The target is Flowering-promoting factor 1-like protein 3, from Triticeae.

Target sequence: MSGSGSGSGVWVFKNGVMQLQPEQPAAGRKALLYVPTGERMTTLELLERRLGAHGWERYYENRDIVQLHRRDGGIDLISLPRDFTKFRSTHMYDVVLKNRDSFKVVDVPT

Starting nanobody, numbered sequentially along the chain: QLQLVESGGGLVQAGGSMRLSCAASGFISNGVVGWHRQAPGKQRELVAKILGGKTYYDDSVKGRFTISRDNTKNTVYLQMNSLKVEDTAVYYCAAVVYDGGVSRKYWGQGTQVTVSS

Backbone model:
Amino acid sequence: MSGSGSGSGVWVFKNGVMQLQPEQPAAGRKALLYVPTGERMTTLELLERRLGAHGWERYYENRDIVQLHRRDGGIDLISLPRDFTKFRSTHMYDVVLKNRDSFKVVDVPT
Amino acid sequence: QLQLVESGGGLVQAGGSMRLSCAASGFISNGVVGWHRQAPGKQRELVAKILGGKTYYDDSVKGRFTISRDNTKNTVYLQMNSLKVEDTAVYYCAAVVYDGGVSRKYWGQGTQVTVSS
């Protein structure tokens, strides 16, 4: 392993070749990025503003949730916790699924 | 797991009427319910949806079809009037409901509607 300093993986010998095998990601630390700007979605207001740029608008809200739909007549909903400290990776992947190419989930550096 | 069961399909003459029902195994009152249809060789298309008391219709059915919801029975209806041969399709109920984390989409198995001339 000469010259492979502080990389983010380990070299293993497999199938007759050296392969870089990624480290297992740190548990439980994810963030949602808005791809066009590289912004991390840190508040409900910011996330909702970026979703609004992609046609999402509020349909329903109560003390616990805000629900968004698109004006184009599709039936998909995005439901977000009003208390953004409860925004979890399941919400992040749901946003990515419903907004392909505009958002991505990333690991947070420790 | 939410299950949706459509009923009420069958054979009807052009100009006739039919009501489809979509019975849900759980709460759908906080969600969107839509009726979709798929004719042979075509893609599945949304024909009507109900969202918080508001309704939306595809232009091809507007004025002829009415979607309604009975929350006490967890049931959504599609009243279809002035049926045309081009309304022949399998009709699917779909619901998007909040599960305490995200909103998830569920589909029924479909019911056949055949409009004869």
């Amino acid at each position: 392993m000469s010259g492979s300093g502080s990389g983010s993986g380990v070299w293993v010998f497999k199938n007759g070749v050296m392969q870089l095998q990624p480290e297992q990601p740190a548990a439980g630390r994810k963030a949602l990025l808005y791809v066009p700007t590289g912004e991390r979605m840190t508040t409900l207001e910011l996330l909702e503003r970026r979703l609004g740029a992609h046609g999402w608008e509020r349909y329903y809200e109560n003390r616990d949730i805000v629900q968004l739909h698109r004006r184009d007549g599709g039936i998909d909903l995005i439901s977000l916790p009003r208390d953004f400290t409860k925004f979890r990776s399941t919400h992040m992947y749901d946003v990515v699924l419903k907004n392909r190419d505009s958002f991505k989930v990333v690991d947070v550096p420790t | 797991q939410l299950q949706l069961v459509e009923s009420g399909g069958g054979l009807v003459q052009a100009g006739g009427s039919m009501r489809l029902s979509c019975a849900a195994s759980g709460f759908i009152s906080n969600g969107v319910v839509g009726w979709h249809r798929q004719a042979p060789g075509k893609q599945r298309e949304l024909v009507a949806k109900i969202l918080g008391g508001k309704t939306y219709y595809d232009d091809s059915v507007k004025g002829r079809f009415t979607i309604s919801r009975d929350n006490t029975k967890n049931t959504v209806y599609l009243q279809m009037n002035s049926l045309k041969v081009e309304d022949t399709a399998v009709y699917y109920c779909a619901a998007v409901v909040y599960d305490g984390g995200v909103s998830r989409k569920y589909w029924g198995q479909g019911t056949q509607v055949t409009v004869s001339s």

All structures here are computed rather than measured, so every effect on binding is a prediction.

## Round 1: V96A

The binder's Val96, in CDR3, rests against target Ile75 and Leu77. How does V96A rate as a change to binding?

Prediction: Beneficial, most likely. Alanine reaches both residues, suggesting that less bulk fits better here. This design becomes the template.

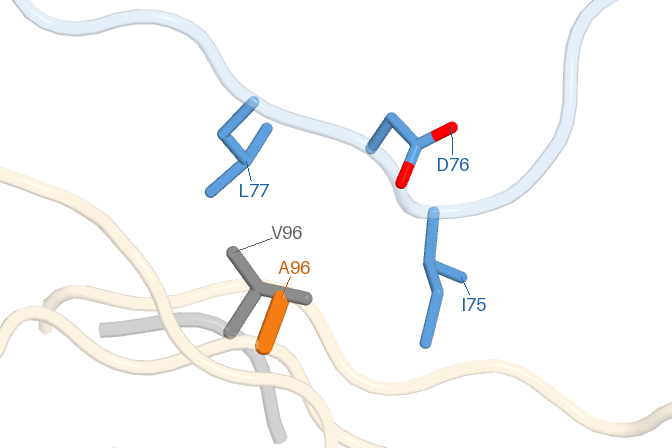
V96A beside target Ile75 and Leu77, with the old side chain gray, the new one orange and target residues blue. The close-ups each come from a single predicted structure, whose polar contacts are dashed; only those that persist from model to model count as bonds in the text.

## Round 2: V102L

Val102, in CDR3, touches the target's helical Thr90, His91 and Asp94. Does the V102L variant lose affinity?

Prediction: No, affinity is roughly preserved. Leucine keeps only Asp94, so the other contacts may matter little. The template stays.

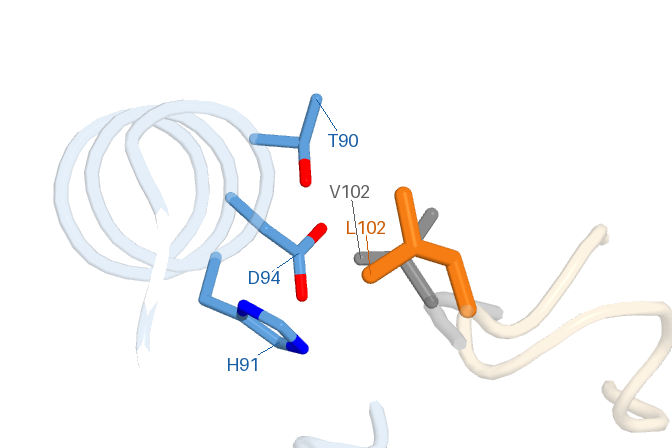
V102L with target Thr90, His91 and Asp94.

## Round 3: V32Y

Val32, in CDR1, lies against target Ile75 and Leu77. Is binding lost with V32Y?

Prediction: Yes, binding declines. Tyrosine keeps Ile75 but loses Leu77. Elsewhere on the binder, Leu51 gains Leu77, Trp107 gains Ile75 and Lys49 leaves Ile75. The large ring probably unsettles a close hydrophobic fit.

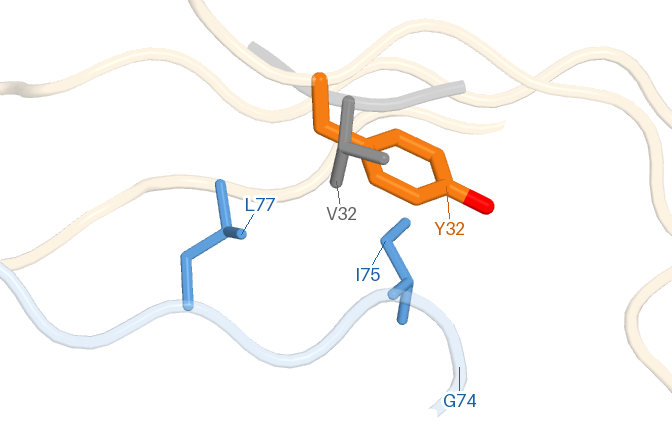
V32Y with target Gly74, Ile75 and Leu77.

## Round 4: A96I

The binder's Ala96 contacts target Ile75 and Leu77. Does A96I give better affinity than the template has?

Prediction: No, far poorer affinity. No reliable bound arrangement emerges. With alanine already preferred to valine, the still larger isoleucine probably cannot fit.

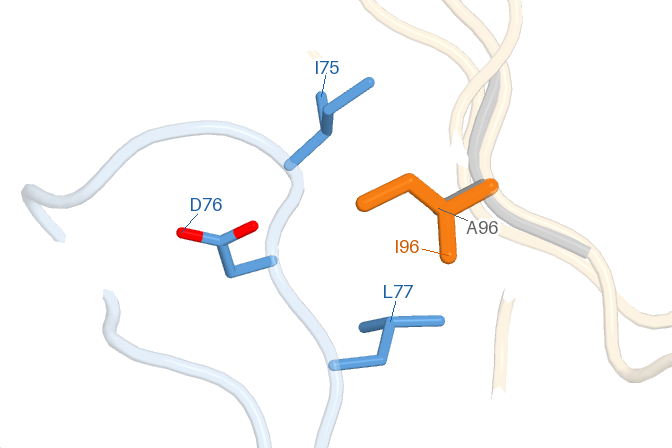
A96I laid onto the template's pose, near target Ile75, Asp76 and Leu77.

## Round 5: S103M

Ser103, in CDR3, sits against target Leu77. Does S103M leave the target bound more firmly than the template does?

Prediction: No, less firmly. Methionine still touches Leu77, but binder Lys49 loses target Ile75 and binder Val102 loses target Asp94. The longer side chain may nudge the surfaces apart.

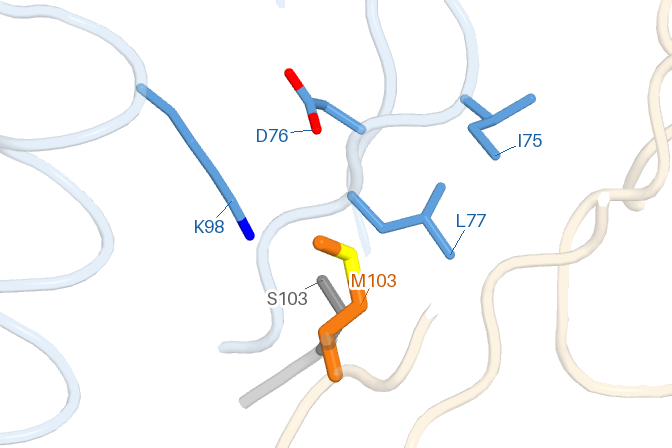
S103M with target Ile75, Asp76, Leu77 and Lys98.

## Round 6: K49E

Lys49, in CDR2, hydrogen-bonds to the target backbone at Arg70 and Gly74 and touches Ile75. Should K49E be considered a gain-of-binding variant?

Prediction: No, it loses binding. Glutamate instead forms a hydrogen bond with target His69 and a salt bridge with Arg71. It cannot donate hydrogen bonds to backbone carbonyls as lysine can, and the new pairings apparently fail to compensate.

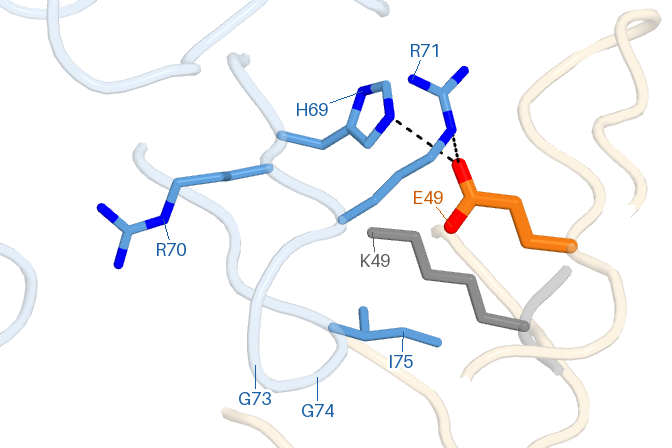
K49E with target His69, Arg70, Arg71, Gly74 and Ile75.

## Round 7: L51H

Leu51, in CDR2, leans on target Tyr59 and His69. How does L51H rate for binding?

Prediction: Harmful, most likely. Histidine keeps Tyr59 and trades His69 for target Leu77. A polar ring may suit this largely aromatic patch less well than leucine does.

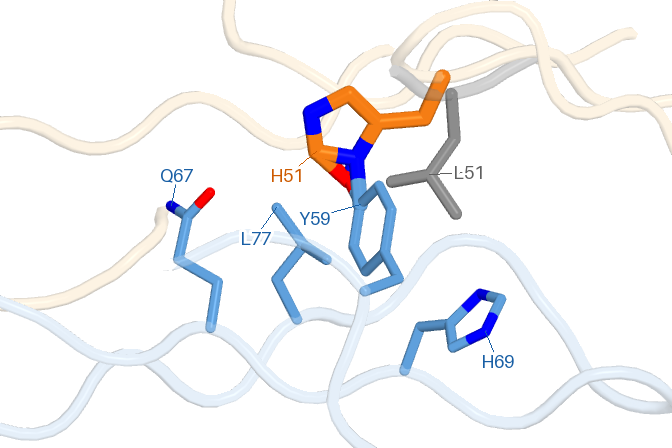
L51H with target Tyr59, His69 and Leu77.

## Round 8: K105F

Lys105, in CDR3, touches target Ile75 and forms a salt bridge with Asp76. Does the K105F variant lose affinity?

Prediction: Yes, a great deal is lost. The complex cannot be modelled with confidence. A likely cause is that the rigid, nonpolar ring leaves Asp76 without a partner.

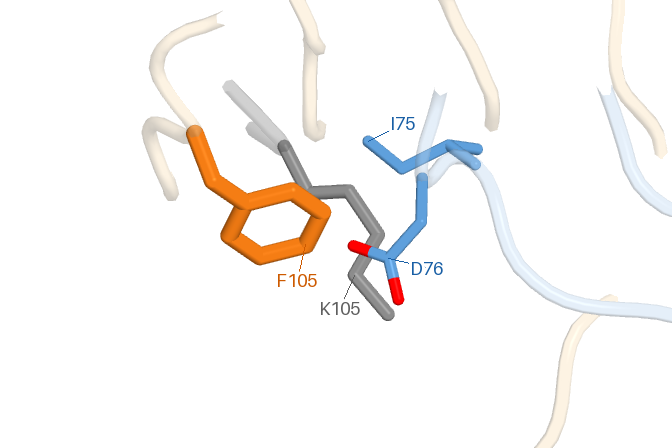
K105F with target Ile75 and Asp76.

## Round 9: K105H

The template's Lys105 lies along target Ile75 and pairs with Asp76. Is binding lost with K105H?

Prediction: No, it is about the same. Histidine touches both and hydrogen-bonds to Asp76, suggesting that a polar bond can replace the salt bridge. Binder His36 and Lys49 lose Ile75, while Val32 reaches target Tyr59 and Tyr56 bonds to target Glu57. The template keeps lysine.

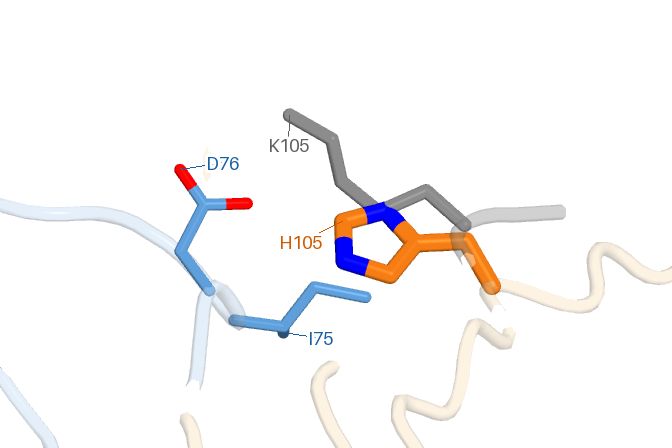
K105H with target Ile75 and Asp76.

## Round 10: G34Y

Gly34, in CDR1, only grazes target Ile75. Does G34Y improve on the template's affinity?

Prediction: No, affinity is far poorer. No convincing complex forms in the model. Glycine's lack of a side chain probably leaves room for Ile75 that tyrosine would fill.

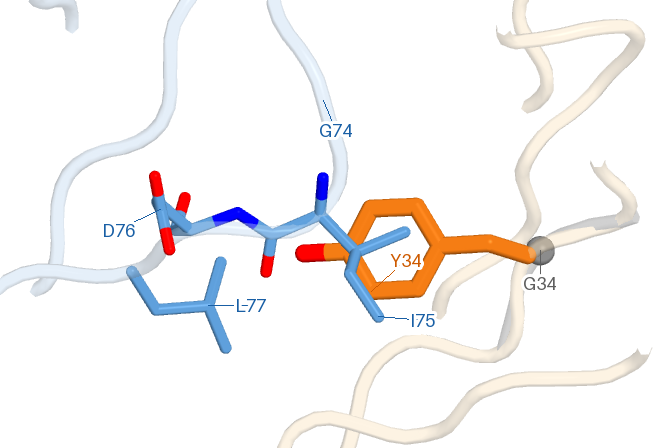
G34Y laid onto the template's pose, near target Gly74, Ile75, Asp76 and Leu77.

## Round 11: Y56F

Tyr56, in CDR2, rests on target His69 and Arg71. Is the target held more firmly with Y56F?

Prediction: No, about as firmly. Phenylalanine keeps both contacts, so the hydroxyl seems dispensable. The template is unchanged.

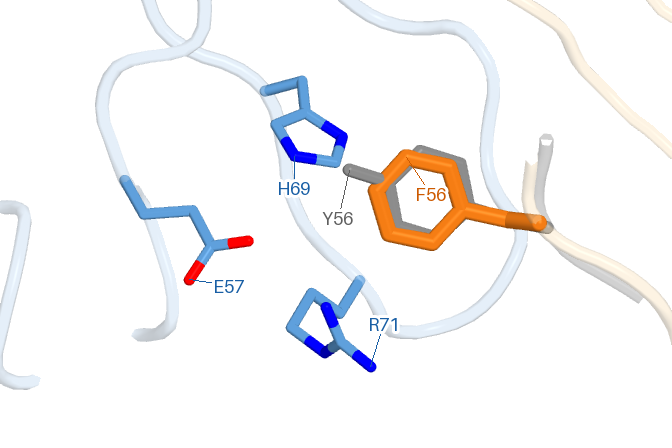
Y56F with target Glu57, His69 and Arg71.

## Round 12: A96W

The binder's Ala96 meets target Ile75 and Leu77. Does A96W count as a gain-of-binding variant?

Prediction: No, binding drops sharply. The variant finds no dependable placement on the target. As with isoleucine, crowding is the likely reason.

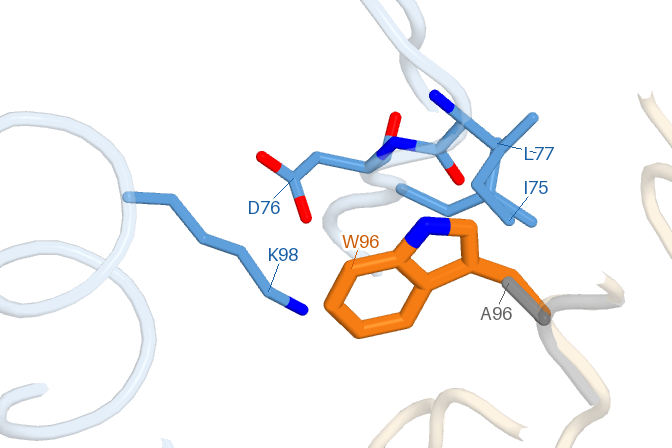
A96W laid onto the template's pose, near target Ile75, Leu77 and Lys98.

## Round 13: V102G

The binder's Val102 contacts target Thr90, His91 and Asp94. How does V102G rate as a change to binding?

Prediction: Neutral, most likely. Glycine merely brushes Asp94, while binder Val32 gains target Tyr59 and binder Lys49 loses target Ile75. Since leucine is also tolerated, this side chain seems to contribute little. The template keeps valine.

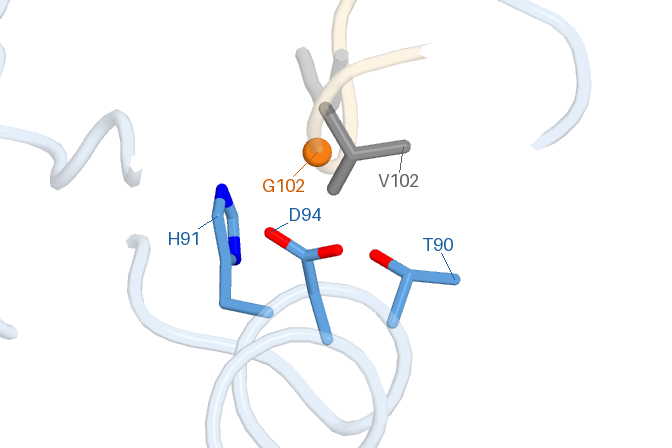
V102G with target Thr90, His91 and Asp94.

## Round 14: Y56H

The binder's Tyr56 lies against target His69 and Arg71. Does the Y56H variant lose affinity?

Prediction: No, it gains affinity. Histidine leaves both for target Gly73. Given that phenylalanine is neutral, a smaller, polar ring may suit this loop, though the contacts alone do not explain the gain. Y56H joins the template.

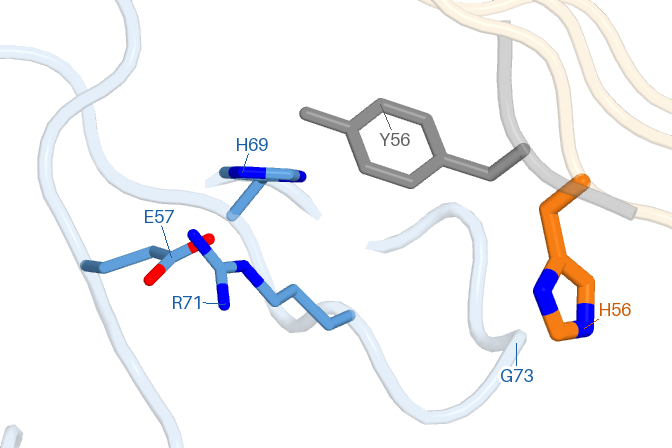
Y56H with target His69, Arg71 and Gly73.

## Round 15: G101T

Gly101, in CDR3, hydrogen-bonds through its backbone to target His91. Is binding lost with G101T?

Prediction: No, it is gained. Threonine retains that bond and settles against target Thr90 and His91, probably helping by covering more of the helix. G101T joins the template.

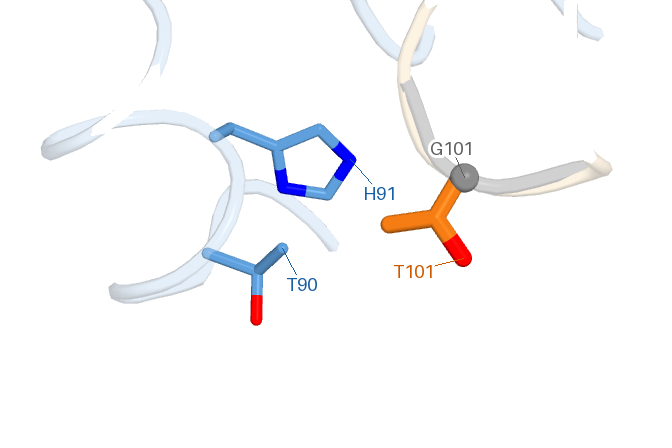
G101T with target Thr90 and His91.

## Round 16: K105L

The binder's Lys105 still touches target Ile75 and pairs its charge with Asp76. Does K105L give better affinity than the template has?

Prediction: No, poorer affinity. Leucine keeps only Ile75. Binder His56 gains packing and a hydrogen bond with target Arg71, and binder Leu46 shifts from target Gly73 to Gly74. As with phenylalanine, leaving Asp76 unpaired is the likely cost.

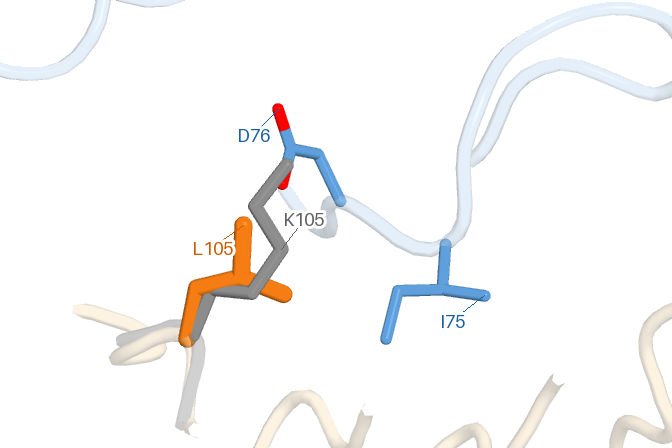
K105L with target Ile75 and Asp76.

## Round 17: Y98A

Tyr98, in CDR3, covers Ile65 and Ser79 on the target's strands. Does Y98A leave the target bound more firmly?

Prediction: No, far less firmly. Alanine only skims target Tyr59, Gln67, Leu77 and Ser79. Binder Ser103 gains a hydrogen bond to Leu77's backbone, but Thr101 loses target His91 and Val102 loses target Thr90. The ring probably both fills space and positions CDR3.

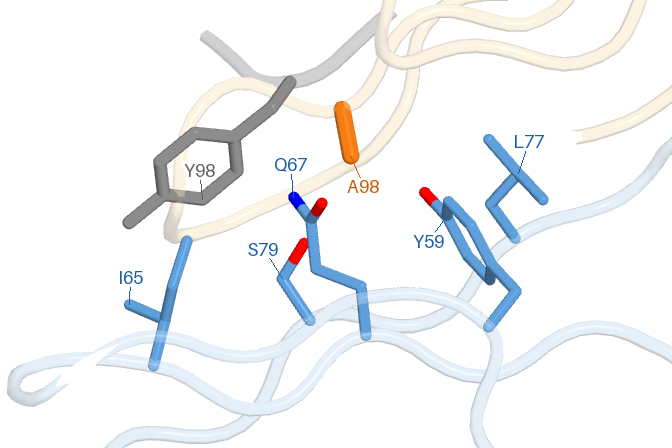
Y98A with target Tyr59, Ile65, Gln67, Leu77 and Ser79.

## What does this target want?

The best design carries the substitutions V96A, Y56H and G101T. It has a confidently modelled interface and is predicted to bind far better than the starting nanobody.

Final sequence: QLQLVESGGGLVQAGGSMRLSCAASGFISNGVVGWHRQAPGKQRELVAKILGGKTHYDDSVKGRFTISRDNTKNTVYLQMNSLKVEDTAVYYCAAAVYDGTVSRKYWGQGTQVTVSS

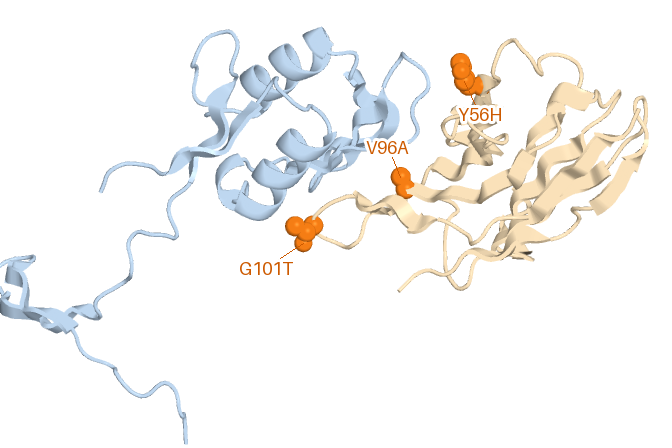
The final complex, with the target pale blue, the binder pale orange and the substituted side chains as orange spheres.

The predictions favor a close fit around target Ile75 and Leu77, provided by small binder residues: Val32, Gly34 and Ala96. Around these, they favor Tyr98's ring and nonpolar Leu51 against the target's strands, Lys49 bonding to its loop backbone, and lysine or histidine at 105 to partner target Asp76. Binder His56 and Thr101 add predicted affinity, while position 102 tolerates both leucine and glycine.

The predictions argue against added bulk at binder positions 32, 34, 96 and 103, charge reversal at 49, histidine at 51, nonpolar side chains at 105 and trimming Tyr98 to alanine.